# Mutating a minibinder against a HicB-like antitoxin

The target is the HicB-like antitoxin of toxin-antitoxin system domain-containing protein from Pleomorphomonas.

Target sequence: MAYAVALIHEEENSSFGVSFPDFPGCVSAASNLNDAIARAAVALAAHVKTLGENSQTLPALRTIDDIRRTLEIREAIIAAVPVDMPGKSIPVQITLNEHLLAALDRSAKASGTTRSDKIAEAIRASLRV

Starting binder sequence: SVYRAVAAAHFLIEKGAPKEEYKKAVEKVLRGVPMSEKQKQEILKAQKTGDNKKLAKVFRRVLKKNGFTLAPLLN

In silico complex, binder last:
């Protein structure tokens, strides 16, 4: 579970506006603080999902201390909002029986996918995840 | 900031506030968010109708095309 820094401002119209410095364009608002935070978490999850689906680069998540040090924050409530960041792909080296690997490659080709995707699929099935 | 203006305009439009309450926030959005002139005119045209449902649809569409994620209103 990762956390993104949110800035919350109480506006003149008695609403609370939320923005995320590390995710420009991800915003929410509500009539009270608790709802503003809840809606911000929903907006952030949708924003991150969209970035992942579009194969866009995910930003590094700065800490509250980092944000305070680099941004002049005035009259903002600062919160850490939980978010499920998509995992990054890590290269691995494995050794497999040549006939098993050939069968895997045939299955990947038949499915229109890659060897790596097929391996990941098999691992998920084995782990029931 | 422009993010505060987008959040404020979104909130006021979606809750059905009268034009006089959201007009200033919408003006800040049009000034601060990079968007085409056509997109600006779509928002302005919808704003003139006074129909918050129409404006909300146009506002959401234009802002999403320009990189914003706008949470739906809760309740």
């Amino acid at each position: 579970m990762a956390y993104a820094v949110a800035l919350i401002h109480e506006e003149e119209n008695s609403s609370f506006g939320v923005s995320f410095p590390d995710f420009p364009g991800c915003v929410s608002a509500a009539s009270n603080l608790n709802d503003a935070i809840a809606r911000a978490a929903v907006a952030l999850a949708a924003h991150v999902k969209t970035l992942g689906e579009n194969s866009q680069t995910l930003p590094a998540l700065r800490t509250i201390d980092d944000i305070r040090r680099t941004l002049e924050i005035r009259e903002a409530i600062i919160a850490a909002v939980p978010v499920d960041m998509p995992g990054k792909s890590i290269p691995v080296q494995i050794t497999l029986n040549e006939h098993l690997l050939a069968a895997l490659d045939r299955s990947a080709k038949a499915s229109g996918t890659t060897r790596s995707d097929k391996i990941a699929e098999a691992i998920r099935a084995s782990l029931r995840v | 900031s422009v993010y505060r203006a987008v959040a404020a305009a979104h909130f006021l439009i979606e809750k059905g506030a009268p034009k006089e309450e959201y007009k200033k926030a919408v003006e800040k959005v049009l000034r601060g968010v990079p968007m085409s002139e056509k997109q600006k005119q779509e928002i302005l045209k919808a704003q003139k109708t006074g129909d918050n449902k129409k404006l909300a649809k146009v506002f959401r569409r234009v802002l999403k095309k320009n990189g914003f994620t706008l949470a739906p209103l809760l309740n």

All structures and binding changes here are computed predictions, unconfirmed by measurement.

## Trial 1: T69Y

The predicted effect of T69Y on binding, judged against the starting design, is a reduction. In the binder's C-terminal loop, Thr69 forms backbone hydrogen bonds with target Gly25 and Val27, rests against target Ala43 and His47, and hydrogen-bonds to that histidine. The tyrosine variant cannot be placed reliably, leaving the cause unclear. The start remains the incumbent, the best design so far.

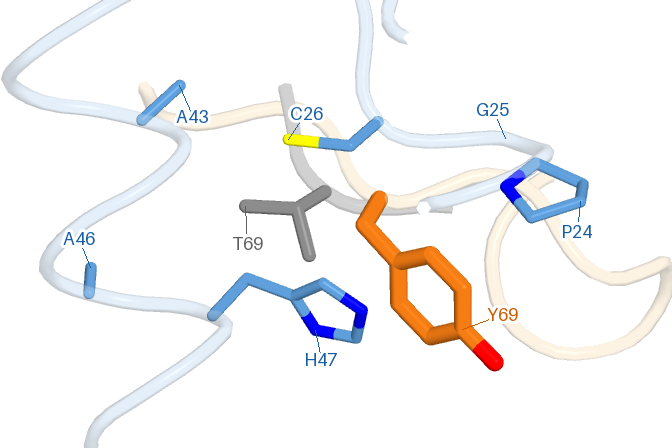
T69Y near target Gly25, Ala43 and His47, with the old side chain gray, the new one orange and target residues blue. These views use one predicted model apiece and draw its polar contacts as dashes; only those that persist from model to model count as bonds in the text.

## Trial 2: F11T

Modelled engagement of the target wanes sharply with F11T. Phe11, in the binder's first helix, lies across target Ser15, Ala29, Ala30 and Ser31. No dependable pose emerges, but the small, polar threonine probably cannot cover this patch.

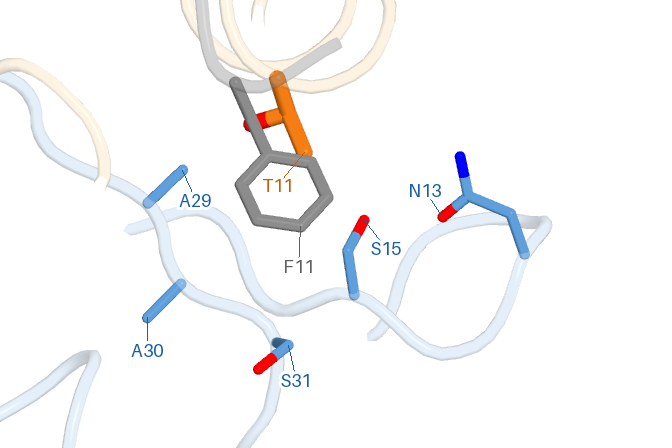
F11T beside target Ser15, Ala29, Ala30 and Ser31.

## Trial 3: A7R/L74Y

With the incumbent as the baseline, A7R/L74Y lowers predicted affinity. Binder Ala7 grazes target Gly17 and Val27 through Ala29, while binder Leu74 brushes target Arg39. Arginine may crowd the target strand, but the variant's placement is uncertain and either mutation could be responsible.

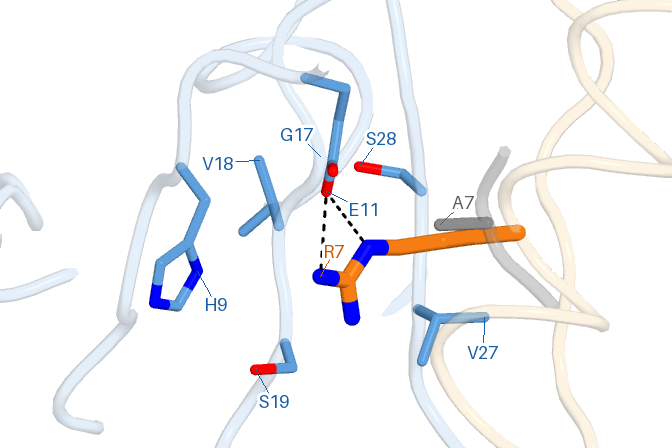
A7R near target Gly17, Val27 and Ser28.

## Trial 4: R4N/F68G

With R4N/F68G, computed affinity falls steeply. Binder Arg4 leans on target His9 and forms a salt bridge with target Glu11, while binder Phe68 covers target Gly25. Losing the charge, the ring or both could explain the result, though there is no reliable complex to inspect.

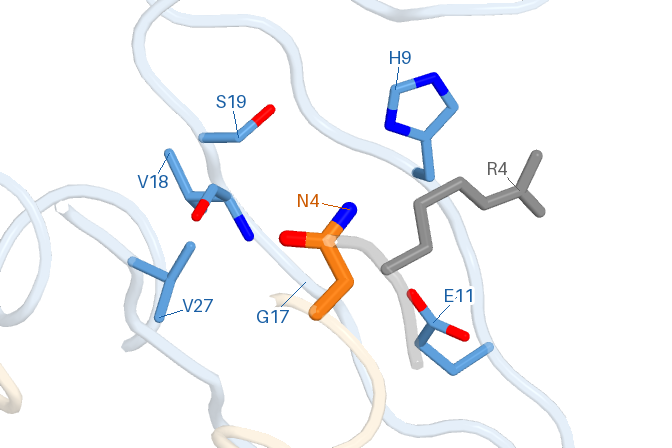
R4N beside target His9 and Glu11.

## Trial 5: F11I

F11I pushes predicted binding downward. The pose is again uncertain, but the penalty is milder than with threonine. Hydrophobic bulk may therefore help on the target patch around Ala29 and Ala30, with a flat ring fitting better than a branched chain.

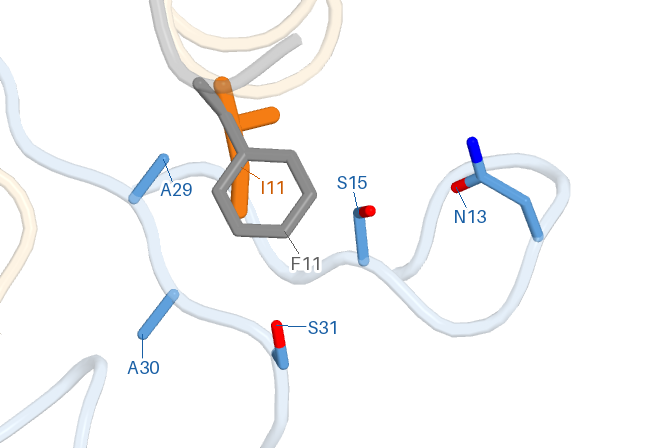
F11I facing target Ser15, Ala29, Ala30 and Ser31.

## Trial 6: Y3E

For Y3E, the predicted outcome is a gain of affinity. Tyr3, in the binder's first helix, sits against target Pro24, Gly25 and Val27. Glutamate keeps the valine contact and hydrogen-bonds to the glycine's backbone, while binder Ala7 settles onto the same valine. The new bond and closer helix packing plausibly outweigh the lost ring. This variant becomes the incumbent.

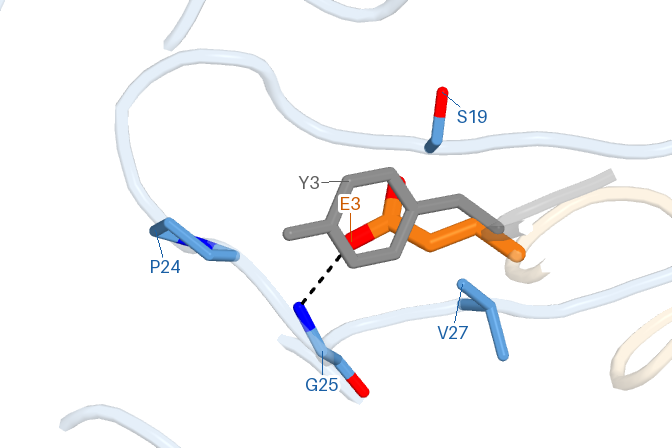
Y3E beside target Pro24, Gly25 and Val27.

## Trial 7: E3Y/A56L

The computed effect of E3Y/A56L on binding is roughly neutral. The binder's restored Tyr3 touches target Pro24 and Gly25 without the hydrogen bond. Position 56, in its fourth helix, makes no lasting target contact as alanine or leucine. Since reversing Y3E should cost something, Leu56 may compensate indirectly. The incumbent stays, with Glu3 and Ala56.

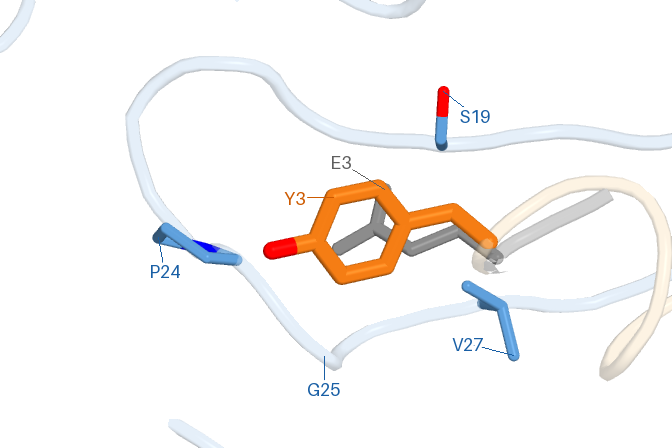
E3Y near target Pro24, Gly25 and Val27.

## Trial 8: P72W

Predicted engagement weakens in the P72W variant. In the binder's loop, Pro72 hydrogen-bonds through its backbone to target Arg39 and nestles against target Val42. Tryptophan keeps the bond but loses the packing, suggesting that the compact ring fits better.

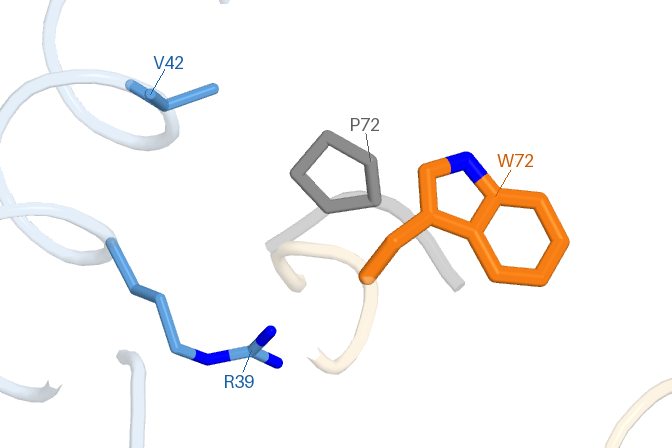
P72W beside target Arg39 and Val42.

## Trial 9: A56L/T69Y

Relative to the incumbent, A56L/T69Y greatly raises predicted affinity. Binder Tyr69 preserves the backbone bonds to target Gly25 and Val27. It gives up threonine's contact with target Ala43 and hydrogen bond to His47, and lies against target Gly25, Cys26 and His47, a surface that may suit a broad ring. Binder Leu56 still has no stable target contact.

T69Y alone was unfavorable in the starting design, so its value apparently depends on binder Glu3, Leu56 or both, in a way the contacts do not explain. Both mutations join Y3E in the new incumbent.

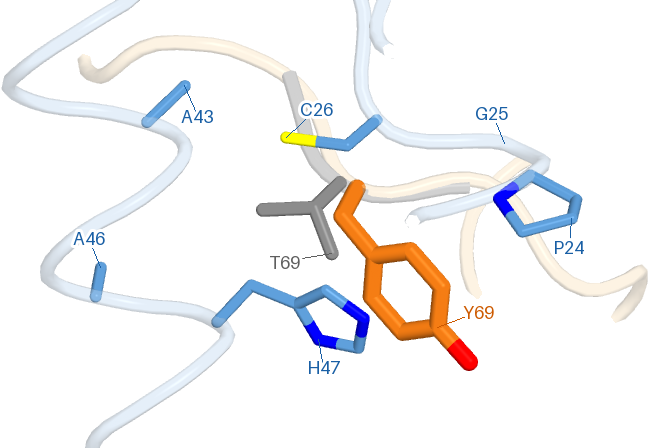
T69Y among target Gly25, Cys26, Ala43 and His47.

## Trial 10: Y69M/L70W

With Y69M/L70W, expected affinity drops sharply. Binder Met69 retains the backbone bonds but packs only against target His47. Binder Trp70 presses on target Val27, which leucine merely skimmed. Farther along, binder Ala71 meets target Val42, while binder Pro72 loses its hold on target Arg39 and Val42. The added contacts seem a poor trade for a disturbed loop, though neither mutation is isolated.

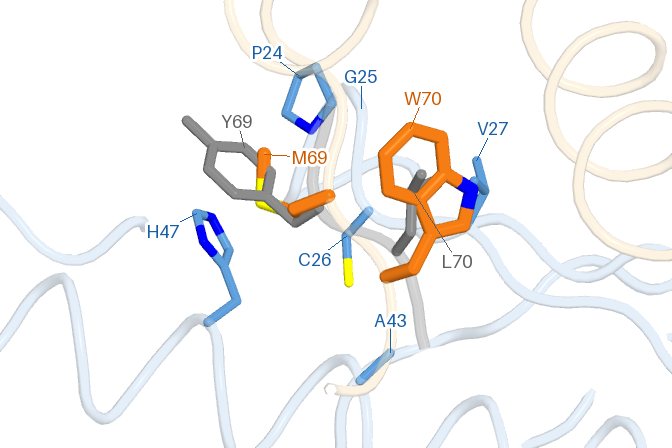
Y69M/L70W near target Gly25, Cys26, Val27 and His47.

## Trial 11: E14Q/Y69V

E14Q/Y69V drives modelled binding downward. Glu14, in the binder's first helix, forms a salt bridge with target Arg39, which neutral glutamine scarcely touches. Binder Val69 keeps the backbone bonds but trades packing against target Gly25 for Ala43. Either loss may matter, even though binder Ala71 gains a backbone bond to target Val27 and contact with target Ser28.

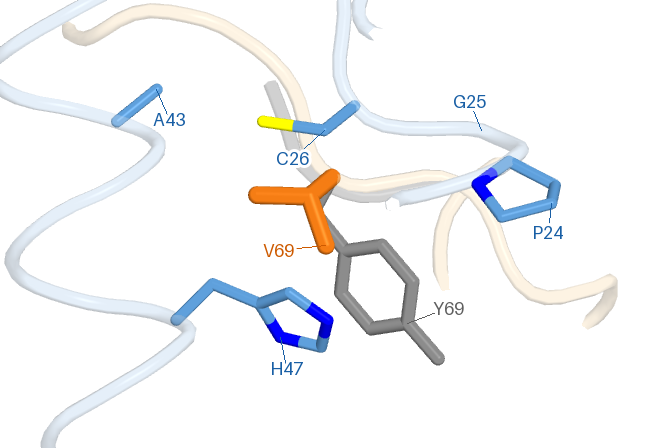
Y69V beside target Gly25, Cys26, Ala43 and His47.

## Trial 12: P72D/L74P

The prediction for P72D/L74P is a large loss of affinity. In the incumbent, Pro72 and Leu74 both engage target Arg39, and the proline also meets target Val42. Neither replacement holds a contact, despite aspartate's complementary charge. Binder Arg60 also ends up near target Arg39, possibly adding repulsion.

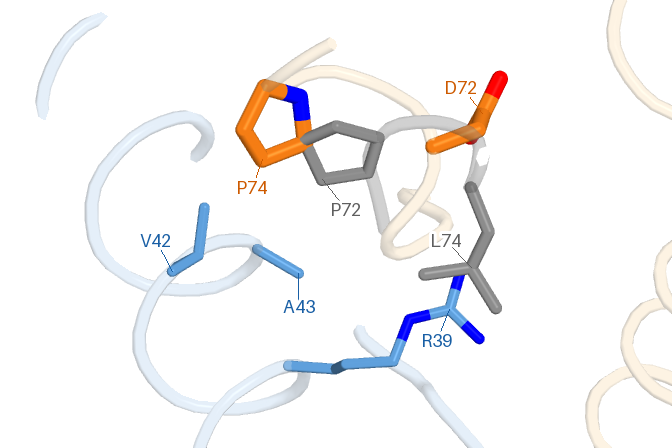
P72D/L74P near target Arg39, Val42 and Ala43.

## Trial 13: K15R/Y69T

Judged against the incumbent, K15R/Y69T brings a reduction in predicted binding. Binder Lys15 has no steady partner on the target, and arginine only just reaches target Asn13. Binder Thr69 regains target Ala43 and the hydrogen bond to His47, but no longer packs against target Gly25. This supports tyrosine in the present background, although K15R may share the blame.

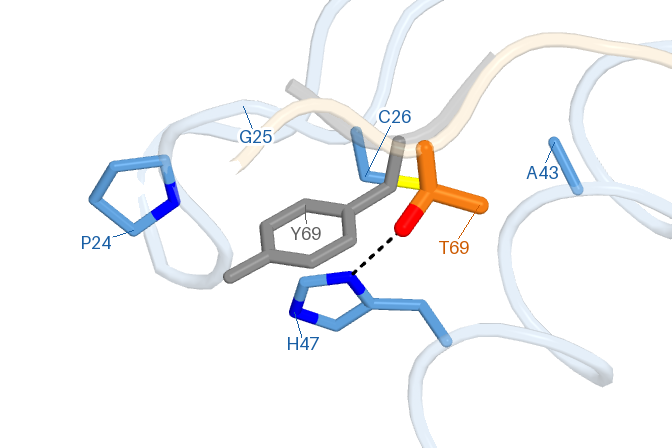
Y69T beside target Gly25, Cys26, Ala43 and His47.

## Trial 14: G67A

Computed engagement wanes greatly with G67A. Binder Gly67 makes only glancing contact with target Pro24 and Gly25, yet adding a methyl group leaves no trustworthy pose. The loop may need a backbone conformation that favors glycine, or may lack room for a side chain.

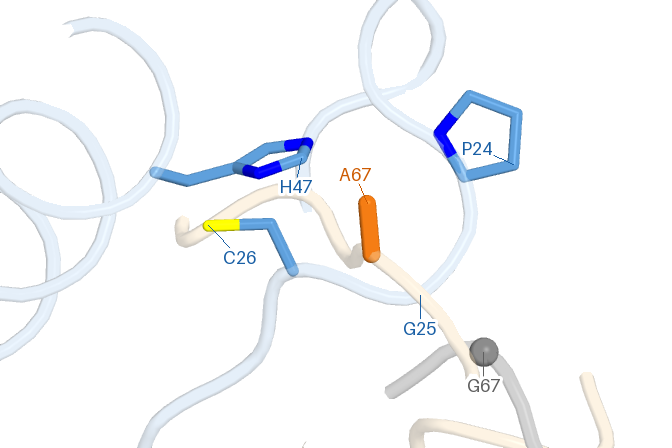
G67A laid onto the incumbent's pose, near target Pro24 and Gly25.

## Trial 15: P72M

P72M sends predicted binding far downward. Binder Met72 loses the bond to target Arg39 and the packing against Val42. Binder Ala71 and Leu73 pick up that arginine, but binder Tyr69 stops packing against target Gly25. As tryptophan also fares worse here, proline's rigidity may help organize the loop.

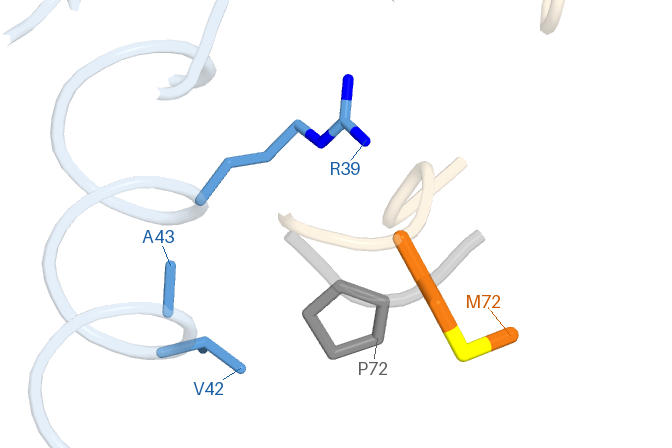
P72M beside target Arg39, Val42 and Ala43.

## Trial 16: G67L/F68I

For G67L/F68I, a large loss of affinity is predicted. Two binder loop residues beside target Gly25 change together: glycine gains bulk, and phenylalanine gives way to a branched chain. No convincing pose results. Given G67A, losing glycine could suffice, so the contribution of F68I is unknown.

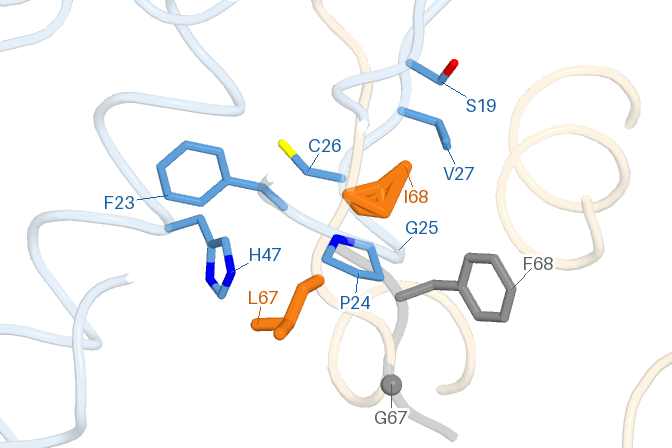
G67L/F68I laid onto the incumbent's pose, near target Pro24, Gly25 and Val27.

## The final design

The best design is Y3E/A56L/T69Y, from trial 9. It is predicted to bind far better than the start, and its interface is modelled with confidence.

Final sequence: SVERAVAAAHFLIEKGAPKEEYKKAVEKVLRGVPMSEKQKQEILKAQKTGDNKKLLKVFRRVLKKNGFYLAPLLN

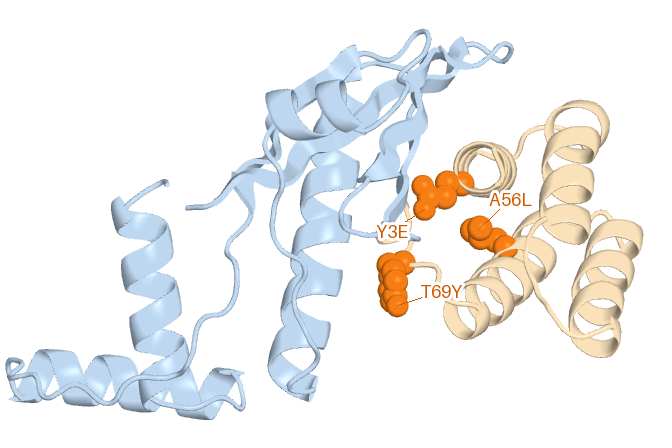
The whole final complex, with the target pale blue, the binder pale orange and the side chains changed by Y3E/A56L/T69Y as orange spheres.

## What this target wants from a binder

The predictions favor an interface shared between the binder's first helix and C-terminal loop. On the helix, they favor Glu3 bonding to the backbone of target Gly25, and an aromatic Phe11 over target Ala29 and Ala30. A small Ala7 and two salt bridges, binder Arg4 to target Glu11 and binder Glu14 to target Arg39, also seem worth keeping, though that evidence comes from paired mutations.

In the loop, they favor Gly67, a rigid Pro72 against target Val42, and backbone pairing from position 69 to target Gly25 and Val27. Tyrosine is preferred there when binder Glu3 and Leu56 accompany it. Binder Phe68 and Leu74 supply further packing, although neither is tested alone.

The predictions argue against shrinking binder Phe11, replacing Gly67 or Pro72, or adding bulk that unsettles the loop's contacts with target Gly25, Arg39 and Val42.